The target is Regulator of ribonuclease activity B.

Target sequence: MKDQIILAQQDTNAIIQELLEDGSDPHALYIIEHHVSSQDFDKLEKIAVEAYKLGYEATDPDEDVDDAGNVVIGFDIIAESPLNAELINAQIAEILTLTVQFGVNYDGWGTYFEDGSDDDFDEVELMETLH

Starting minibinder sequence: ERAELLERRVRHFFRFADRMRALGRSPSAVGRKYKRLFLAALAQGNVELARRMYRFVAARYPGAAERVYRRYPEVLN

This is the structural model for those sequences.
């Protein structure tokens, strides 16, 4: 388990450095998306409840395909966080521990370039409702 | 400006997606980010950016591209 956590955390510094080299704002708050997936929707519901108790948010589930070609269900566990490796690595350790506990996959994390504006992604949900 | 911010987010997404692919990470996370940014491009009326994203994703993650194409086929024509 500690080895899994170390492996999941190994990319954090490189991801942060790439954002900063692209001109992303080092002082913004970032939407950090930790992706989890499983063939078992009940396990995903349980981990979502635990994530909410810890102060995270969760997106709606969507279907995807794993490396073996099986249909899985996935969603993001969301943190709003400074662009700080220690804080993001703490999130990784906490969420990966939950994924091991509930038997779901931890697929990694990502975020978005920020320029310091207060723009958000509510427009994505609006576009979906227009159908 | 919001249009410039989205262009920068899409540029970073392309680099993120290439990194995830090189590392053998699940395509599911890339697909979700793609969908969010694609719909943001449509919300701005930037169909050219949306098509550019579709071409990038279709070449690398055809399943993710197909899920978005099924919902918005007329925009991608």
């Amino acid at each position: 388990m500690k080895d899994q956590i170390i492996l999941a955390q190994q990319d954090t510094n490189a991801i942060i450095q790439e954002l900063l080299e692209d001109g992303s704002d080092p002082h913004a708050l970032y939407i950090i998306e930790h992706h989890v997936s499983s063939q078992d929707f009940d396990k995903l519901e349980k981990i979502a409840v635990e994530a909410y108790k810890l102060g995270y948010e969760a997106t709606d589930p969507d279907e995807d395909v794993d490396d073996a070609g099986n249909v899985v269900i996935g969603f993001d566990i969301i943190a709003e966080s400074p662009l700080n490796a220690e804080l993001i690595n703490a999130q990784i350790a906490e969420i990966l521990t939950l994924t091991v506990q509930f038997g779901v996959n931890y697929d990694g994390w990502g975020t978005y370039f920020e320029d310091g504006s207060d723009d958000d992604f509510d427009e994505v949900e609006l576009m979906e409702t227009l159908h | 400006e919001r249009a410039e911010l989205l262009e920068r987010r899409v540029r970073h997404f392309f680099r993120f997606a290439d990194r995830m692919r090189a590392l053998g990470r699940s395509p599911s996370a890339v697909g979700r980010k793609y969908k969010r940014l694609f719909l943001a491009a449509l919300a701005q009326g930037n169909v050219e950016l949306a098509r550019r994203m579709y071409r990038f994703v279709a070449a690398r993650y055809p399943g993710a591209a197909e899920r978005v194409y099924r919902r918005y086929p007329e925009v991608l024509n």

The structures and binding effects described here, however reasonable they look, are computed rather than measured.

The first variant carries the binder edit p.His12Met, in helix 1, where the histidine rests against target Leu19. The modelled interface deteriorates sharply, and the starting sequence remains the working design. The calculation cannot place the variant reliably, so no new contacts can be read. A flexible methionine may be a poor substitute for the shape and polarity of the histidine ring.

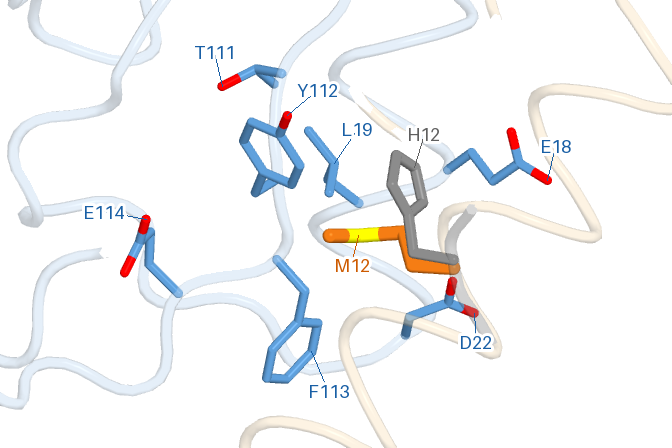
The p.His12Met variant laid onto the earlier pose, with the old side chain gray, the new one orange, and target residues including Leu19, Asp22 and Phe113 blue. Each close-up shows one of several predicted models, with close polar atoms joined by dashes; only those that persist from model to model count as bonds in the text.

In helix 4, p.Arg67Lys replaces an arginine that lies against target Asp64 and forms a salt bridge with it. The edit is strongly favored by the calculation and enters the working design. Lys67 pairs instead with target Asp62 and hydrogen-bonds to the backbone of target Glu63. Since the charge is unchanged, the shorter side chain probably fits this acidic strand better, although contacts also shift elsewhere.

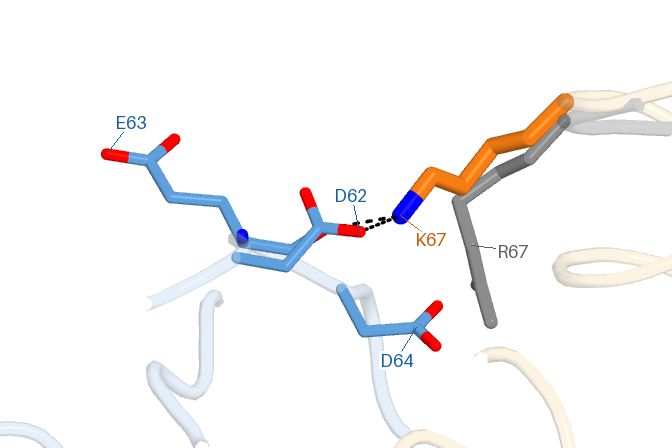
The p.Arg67Lys edit beside target Asp62, Glu63 and Asp64.

Next comes p.Arg19Ser + p.Pro27Ala. Binder Arg19, in helix 1, forms salt bridges with target Asp11 and Glu18 and touches Ile15, while binder Pro27, in helix 2, meets target Asp66. The pair is predicted to be severely damaging and is dropped. No dependable bound arrangement emerges. Lost charge pairing, lost proline rigidity or both could be responsible.

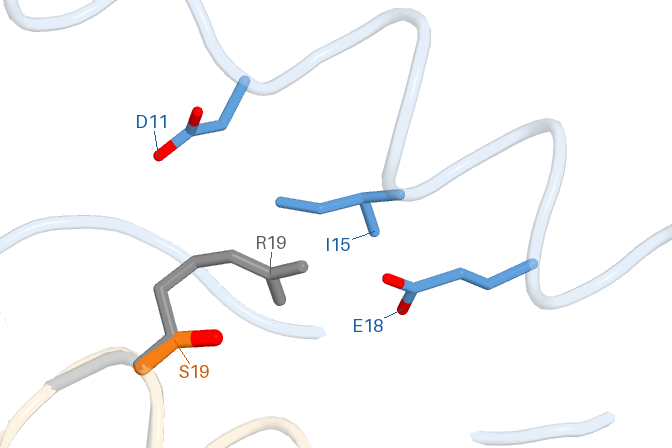
The p.Arg19Ser edit, overlaid on the earlier pose, with target Asp11, Ile15 and Glu18.

With p.His12Leu, a branched hydrocarbon replaces the histidine next to target Leu19. The calculation heavily disfavors it and again finds no trustworthy placement. Leucine would ordinarily suit a leucine neighbor, so this result and that of methionine suggest that hydrophobicity alone does not meet the needs of this position.

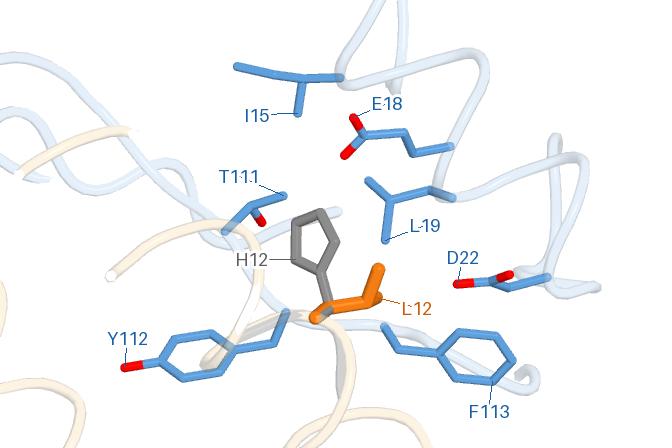
The p.His12Leu variant superimposed on the earlier pose, near target Glu18, Leu19, Asp22 and Phe113.

The edit p.Lys35Arg alters a helix 2 lysine that contacts target Glu128 through a salt bridge. The modelled interface improves, and the edit is carried forward. Arg35 takes different partners, target Asp62 and Asp64, on the strand already engaged by binder Lys67. Its broad guanidinium group can span neighboring carboxylates, which plausibly outweighs the contacts lost near the target's C terminus.

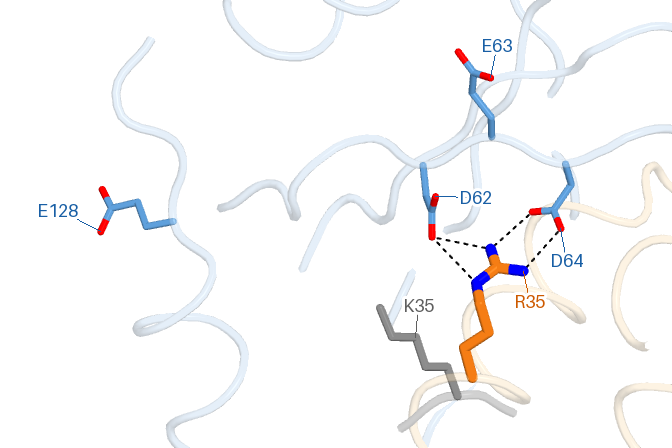
The p.Lys35Arg edit with target Asp62, Glu63, Asp64 and Glu128.

Back in helix 1, p.Arg9Glu reverses a charge. The arginine lies against target Tyr112 and Phe113, hydrogen-bonds to the Phe113 backbone and pairs with target Glu114. The edit is predicted to be very damaging and is not kept. Glu9 retains only the contact with target Phe113, and the binder shifts position. A likely reason is that glutamate cannot donate the hydrogen bond and is repelled by the arginine's former acidic partner.

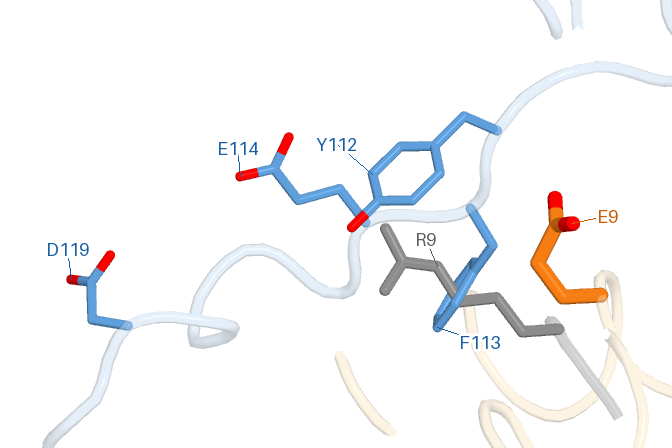
The p.Arg9Glu edit among target Tyr112, Phe113, Glu114 and Asp119.

The variant p.Arg11Lys + p.Met20Gln changes two helix 1 residues that only graze the target, at Asp22 and Asp107 respectively. The combination is predicted to be advantageous, and both edits join the working design. Lys11 settles against target Asp22 in a salt bridge, while binder Arg15 loses its own bridge to that residue. Gln20 hydrogen-bonds to the backbone of target Asp107. Turning marginal contacts into defined polar ones probably helps, but neither edit can be credited alone.

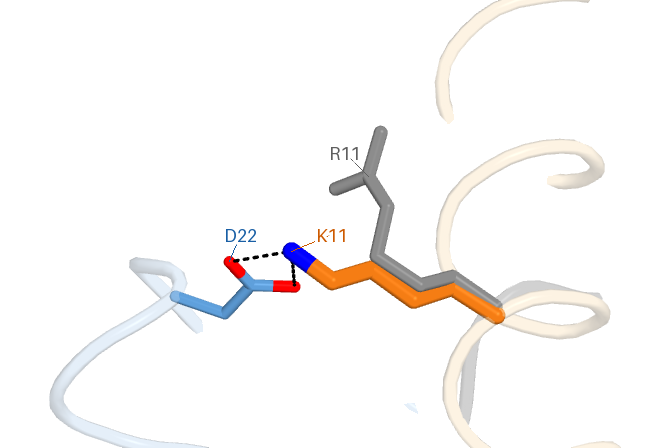
The p.Arg11Lys edit next to target Asp22.

In helix 2, p.Arg36Ile removes an arginine that bridges to target Glu33 and Asp76, hydrogen-bonds to target Tyr112 and touches target Leu126 and Leu130. The edit is predicted to be tolerated, with no clear gain, so the working design keeps arginine. Ile36 nestles against target Phe121, Glu123 and Met127, and binder Arg9 and Arg15 gain salt bridges. These new contacts may offset the lost polar network.

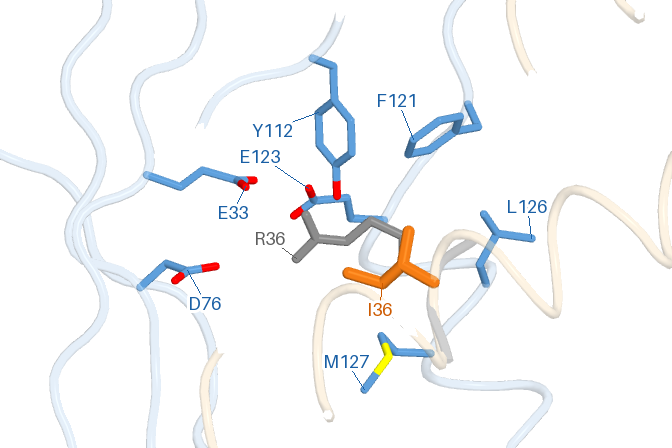
The p.Arg36Ile edit with target residues including Glu33, Asp76, Phe121 and Met127.

Near the binder's N terminus, p.Arg2Pro affects a loop residue with no persistent target contact. The modelled interface deteriorates, and the edit is set aside. Pro2 has no lasting partner either, so local contacts do not explain the result. The effect may be indirect, since contacts rearrange elsewhere and binder Arg19 loses its salt bridge to target Asp11.

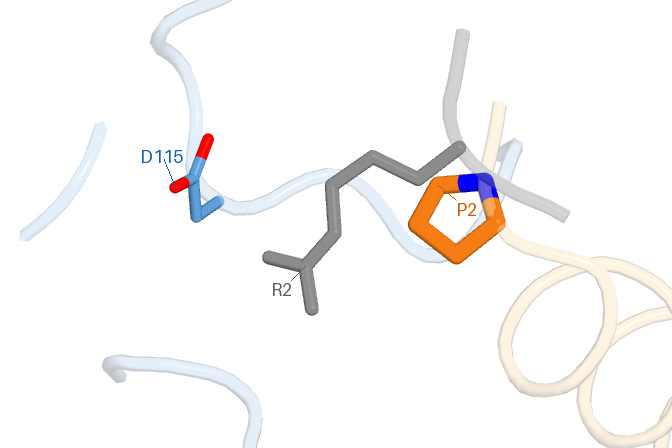
The p.Arg2Pro edit shown with target Asp115.

The following variant is p.His12Arg + p.Pro27Ser. In the working design, His12 now touches target Glu18, Leu19 and Phe113 and hydrogen-bonds to Asp22, while Pro27 sits against target Asp66 and Val72. The pair is strongly disfavored by the calculation. Arg12 still meets target Leu19 and forms a salt bridge with Asp22, but Ser27 only skims the target strand, and binder Leu5 and Arg8 lose contact with target Phe113. Both original rings may supply a close fit that their replacements lack, though their shares cannot be separated here.

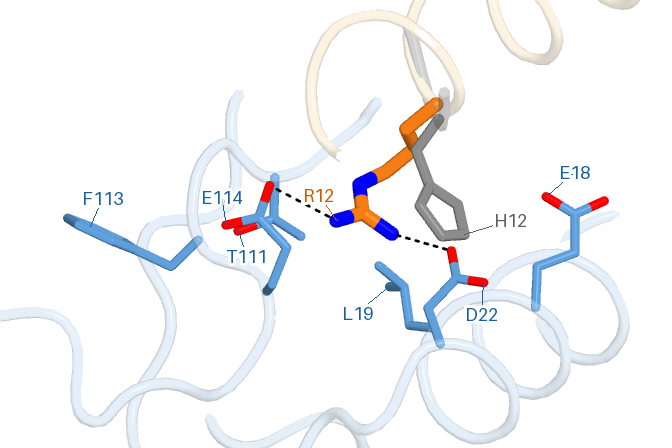
The p.His12Arg edit amid target Glu18, Leu19, Asp22 and Phe113.

Adjacent helix 1 residues change in p.Arg8Met + p.Arg9Trp. Arg8 engages both the side chain and backbone of target Asp22 and leans on Phe113. Arg9 holds the target loop from Tyr112 to Glu114 and now also pairs with target Asp122. The modelled interface deteriorates greatly. Met8 merely touches target Asp22, and Trp9 target Phe113. The loss of salt bridges and backbone hydrogen bonds is the probable cause, without singling out either edit.

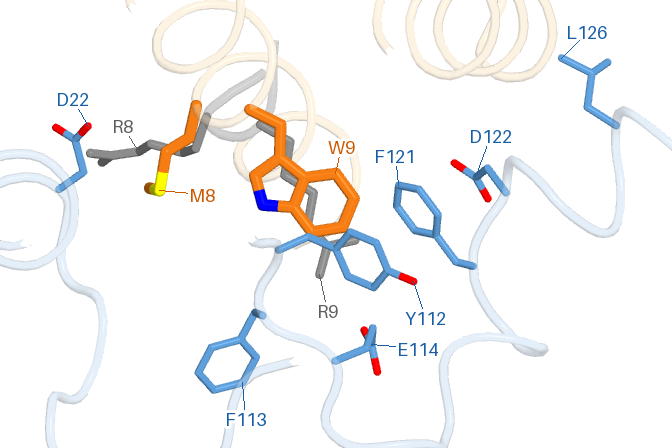
The p.Arg8Met + p.Arg9Trp edits with target Asp22, Tyr112, Phe113, Glu114 and Asp122.

The single edit p.Arg9Tyr replaces the same loop-binding arginine while leaving binder Arg8 intact. It too is predicted to be highly damaging, and Arg9 stays. Tyr9 preserves the packing against target Tyr112 and Phe113 but makes neither the salt bridges nor the backbone hydrogen bond. Together with the glutamate and tryptophan variants, this suggests that the position needs a positively charged hydrogen-bond donor as well as bulk.

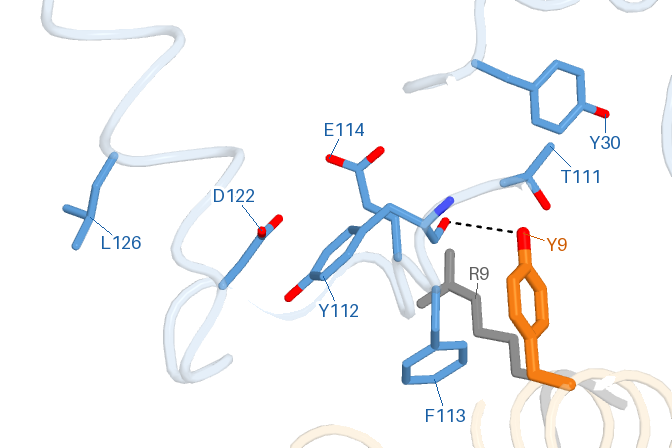
The p.Arg9Tyr edit beside target Tyr112, Phe113, Glu114 and Asp122.

Further along helix 1, p.Arg15Met replaces an arginine that now only brushes target Glu18. The modelled interface is essentially unchanged, and the edit is not adopted. Met15 lies more closely against that glutamate. With its earlier salt bridge already gone, the arginine presumably has little to lose, and the added packing offers little in return.

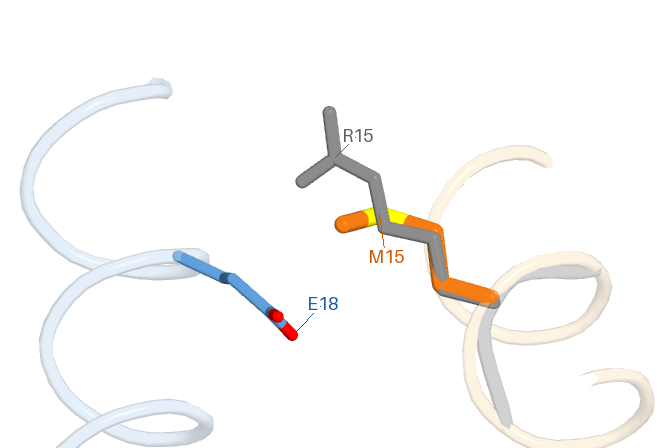
The p.Arg15Met edit near target Glu18.

The edit p.Lys11Glu reverses the charge of the helix 1 lysine paired with target Asp22. The calculation neither favors nor disfavors it, and Lys11 remains. Glu11 puts a negative charge close to that aspartate, but binder Arg15 recovers its salt bridge there. A neighbor one helical turn away thus appears able to compensate, making the Lys11 bridge dispensable.

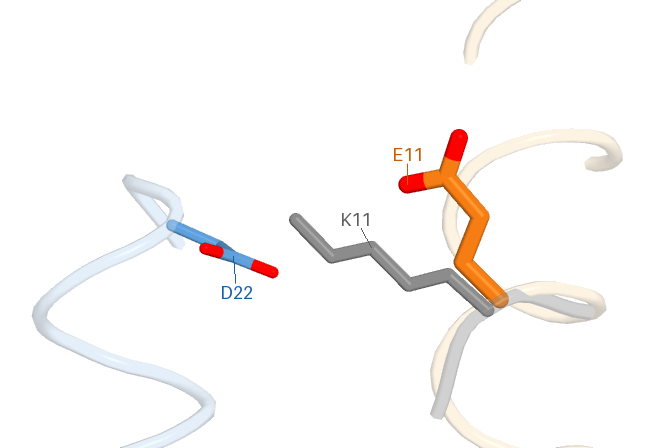
The p.Lys11Glu edit alongside target Asp22.

In p.Arg8Lys + p.Leu23Glu, both edits fall in helix 1. Arg8 contacts target Asp22 and Phe113, whereas Leu23 scarcely reaches target Asp11. The pair is predicted to be tolerated, leaving the working design as it is. Lys8 reproduces the arginine's salt bridge, backbone hydrogen bond and aromatic contact, while Glu23 approaches the like-charged target Asp11. Lysine seems an adequate stand-in, and position 23 may be too peripheral for repulsion to matter, though opposing effects could also cancel.

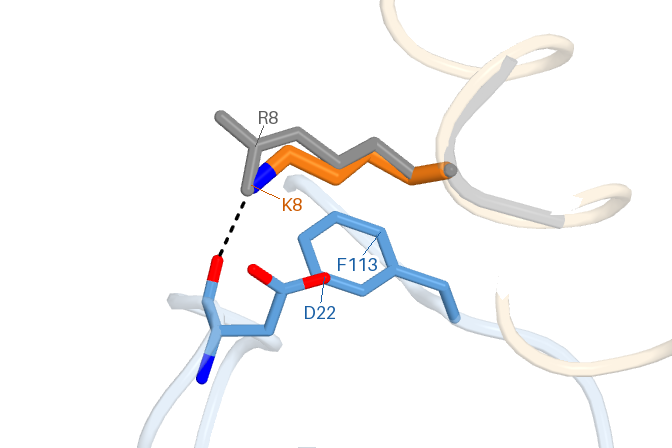
The p.Arg8Lys edit with target Asp22 and Phe113.

Taken alone, p.Pro27Ala removes the helix 2 ring that rests on target Asp66 and Val72. The calculation disfavors the variant, so proline is retained. Ala27 makes only glancing contact with target Val65, suggesting that alanine is too small to fill the site. The penalty is milder than for p.Arg19Ser + p.Pro27Ala, which hints that binder Arg19 also matters, although the working design differs between the two comparisons.

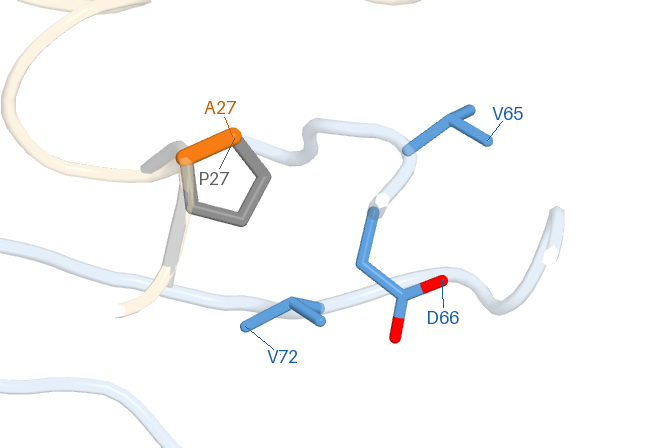
The p.Pro27Ala edit by target Val65, Asp66 and Val72.

Early in helix 1, p.Leu5Arg replaces a leucine lying against target Phe113 and Asp115. The modelled interface holds about level, and the edit is not carried forward. Arg5 forms salt bridges with target Asp115 and Asp119 and a hydrogen bond with target Ser117, but both this position and binder His12 lose touch with target Phe113. The polar gains appear only to balance the lost packing.

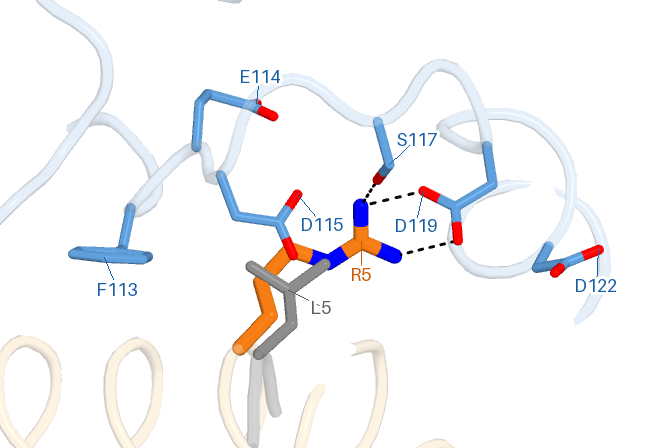
The p.Leu5Arg edit among target Phe113, Asp115, Ser117 and Asp119.

At the same site, p.Leu5Tyr substitutes an aromatic ring for the leucine on target Phe113 and Asp115. This edit is predicted to be damaging, and leucine stays. Tyr5 keeps both partners and adds packing and a hydrogen bond with target Glu114. The contacts do not account for the decline, a reminder that additional interactions need not make a better modelled interface.

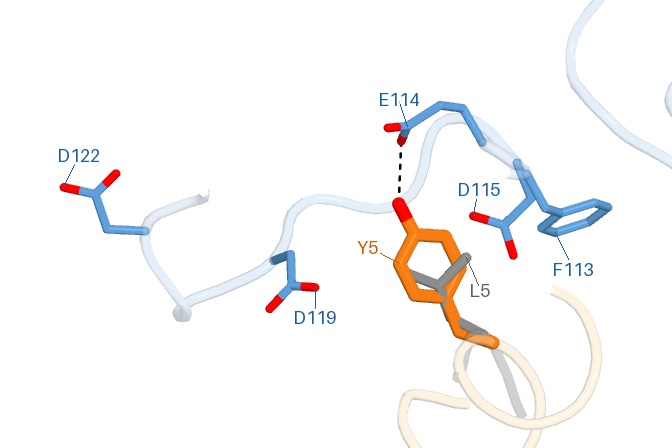
The p.Leu5Tyr edit with target Phe113, Glu114 and Asp115.

The best design of the series carries p.Arg11Lys + p.Met20Gln + p.Lys35Arg + p.Arg67Lys. The calculation strongly favors it over the start and predicts its interface with confidence.

Final minibinder sequence: ERAELLERRVKHFFRFADRQRALGRSPSAVGRKYRRLFLAALAQGNVELARRMYRFVAARYPGAAEKVYRRYPEVLN

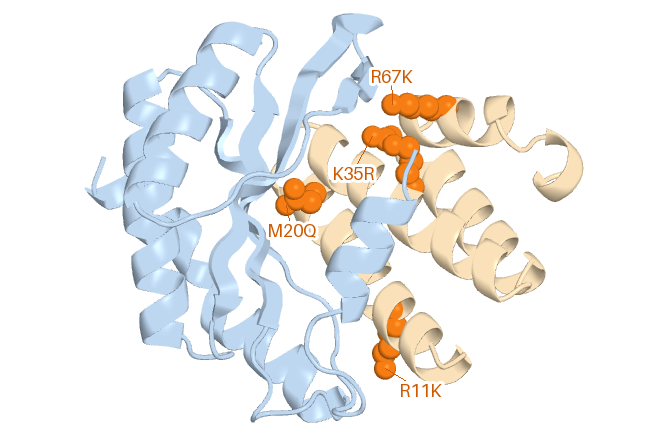
The whole final complex, with the target pale blue, the binder pale orange and the side chains that differ from the start as orange spheres.

Against this acidic target, the predictions favor well-placed positive charges supported by close packing. In binder helix 1, they favor arginine at position 9, gripping the target loop from Tyr112 to Glu114, and histidine at 12, beside target Leu19 and Asp22. Arginine at 19 is probably worth keeping, and lysine at 11 with glutamine at 20 is favored as a pair. Along the target strand from Asp62 to Asp66, the preferred binder residues are proline at 27, arginine at 35 and lysine at 67. The opposite preferences at 35 and 67 suggest that reach and shape count as well as charge.

Binder positions 11, 15 and 36 accept the quite different side chains tried there, position 8 appears to accept lysine, and position 5 takes leucine or arginine. The predictions argue against acidic or aromatic residues at 9, methionine or leucine at 12, trimming the ring at 27, tyrosine at 5 and proline at 2.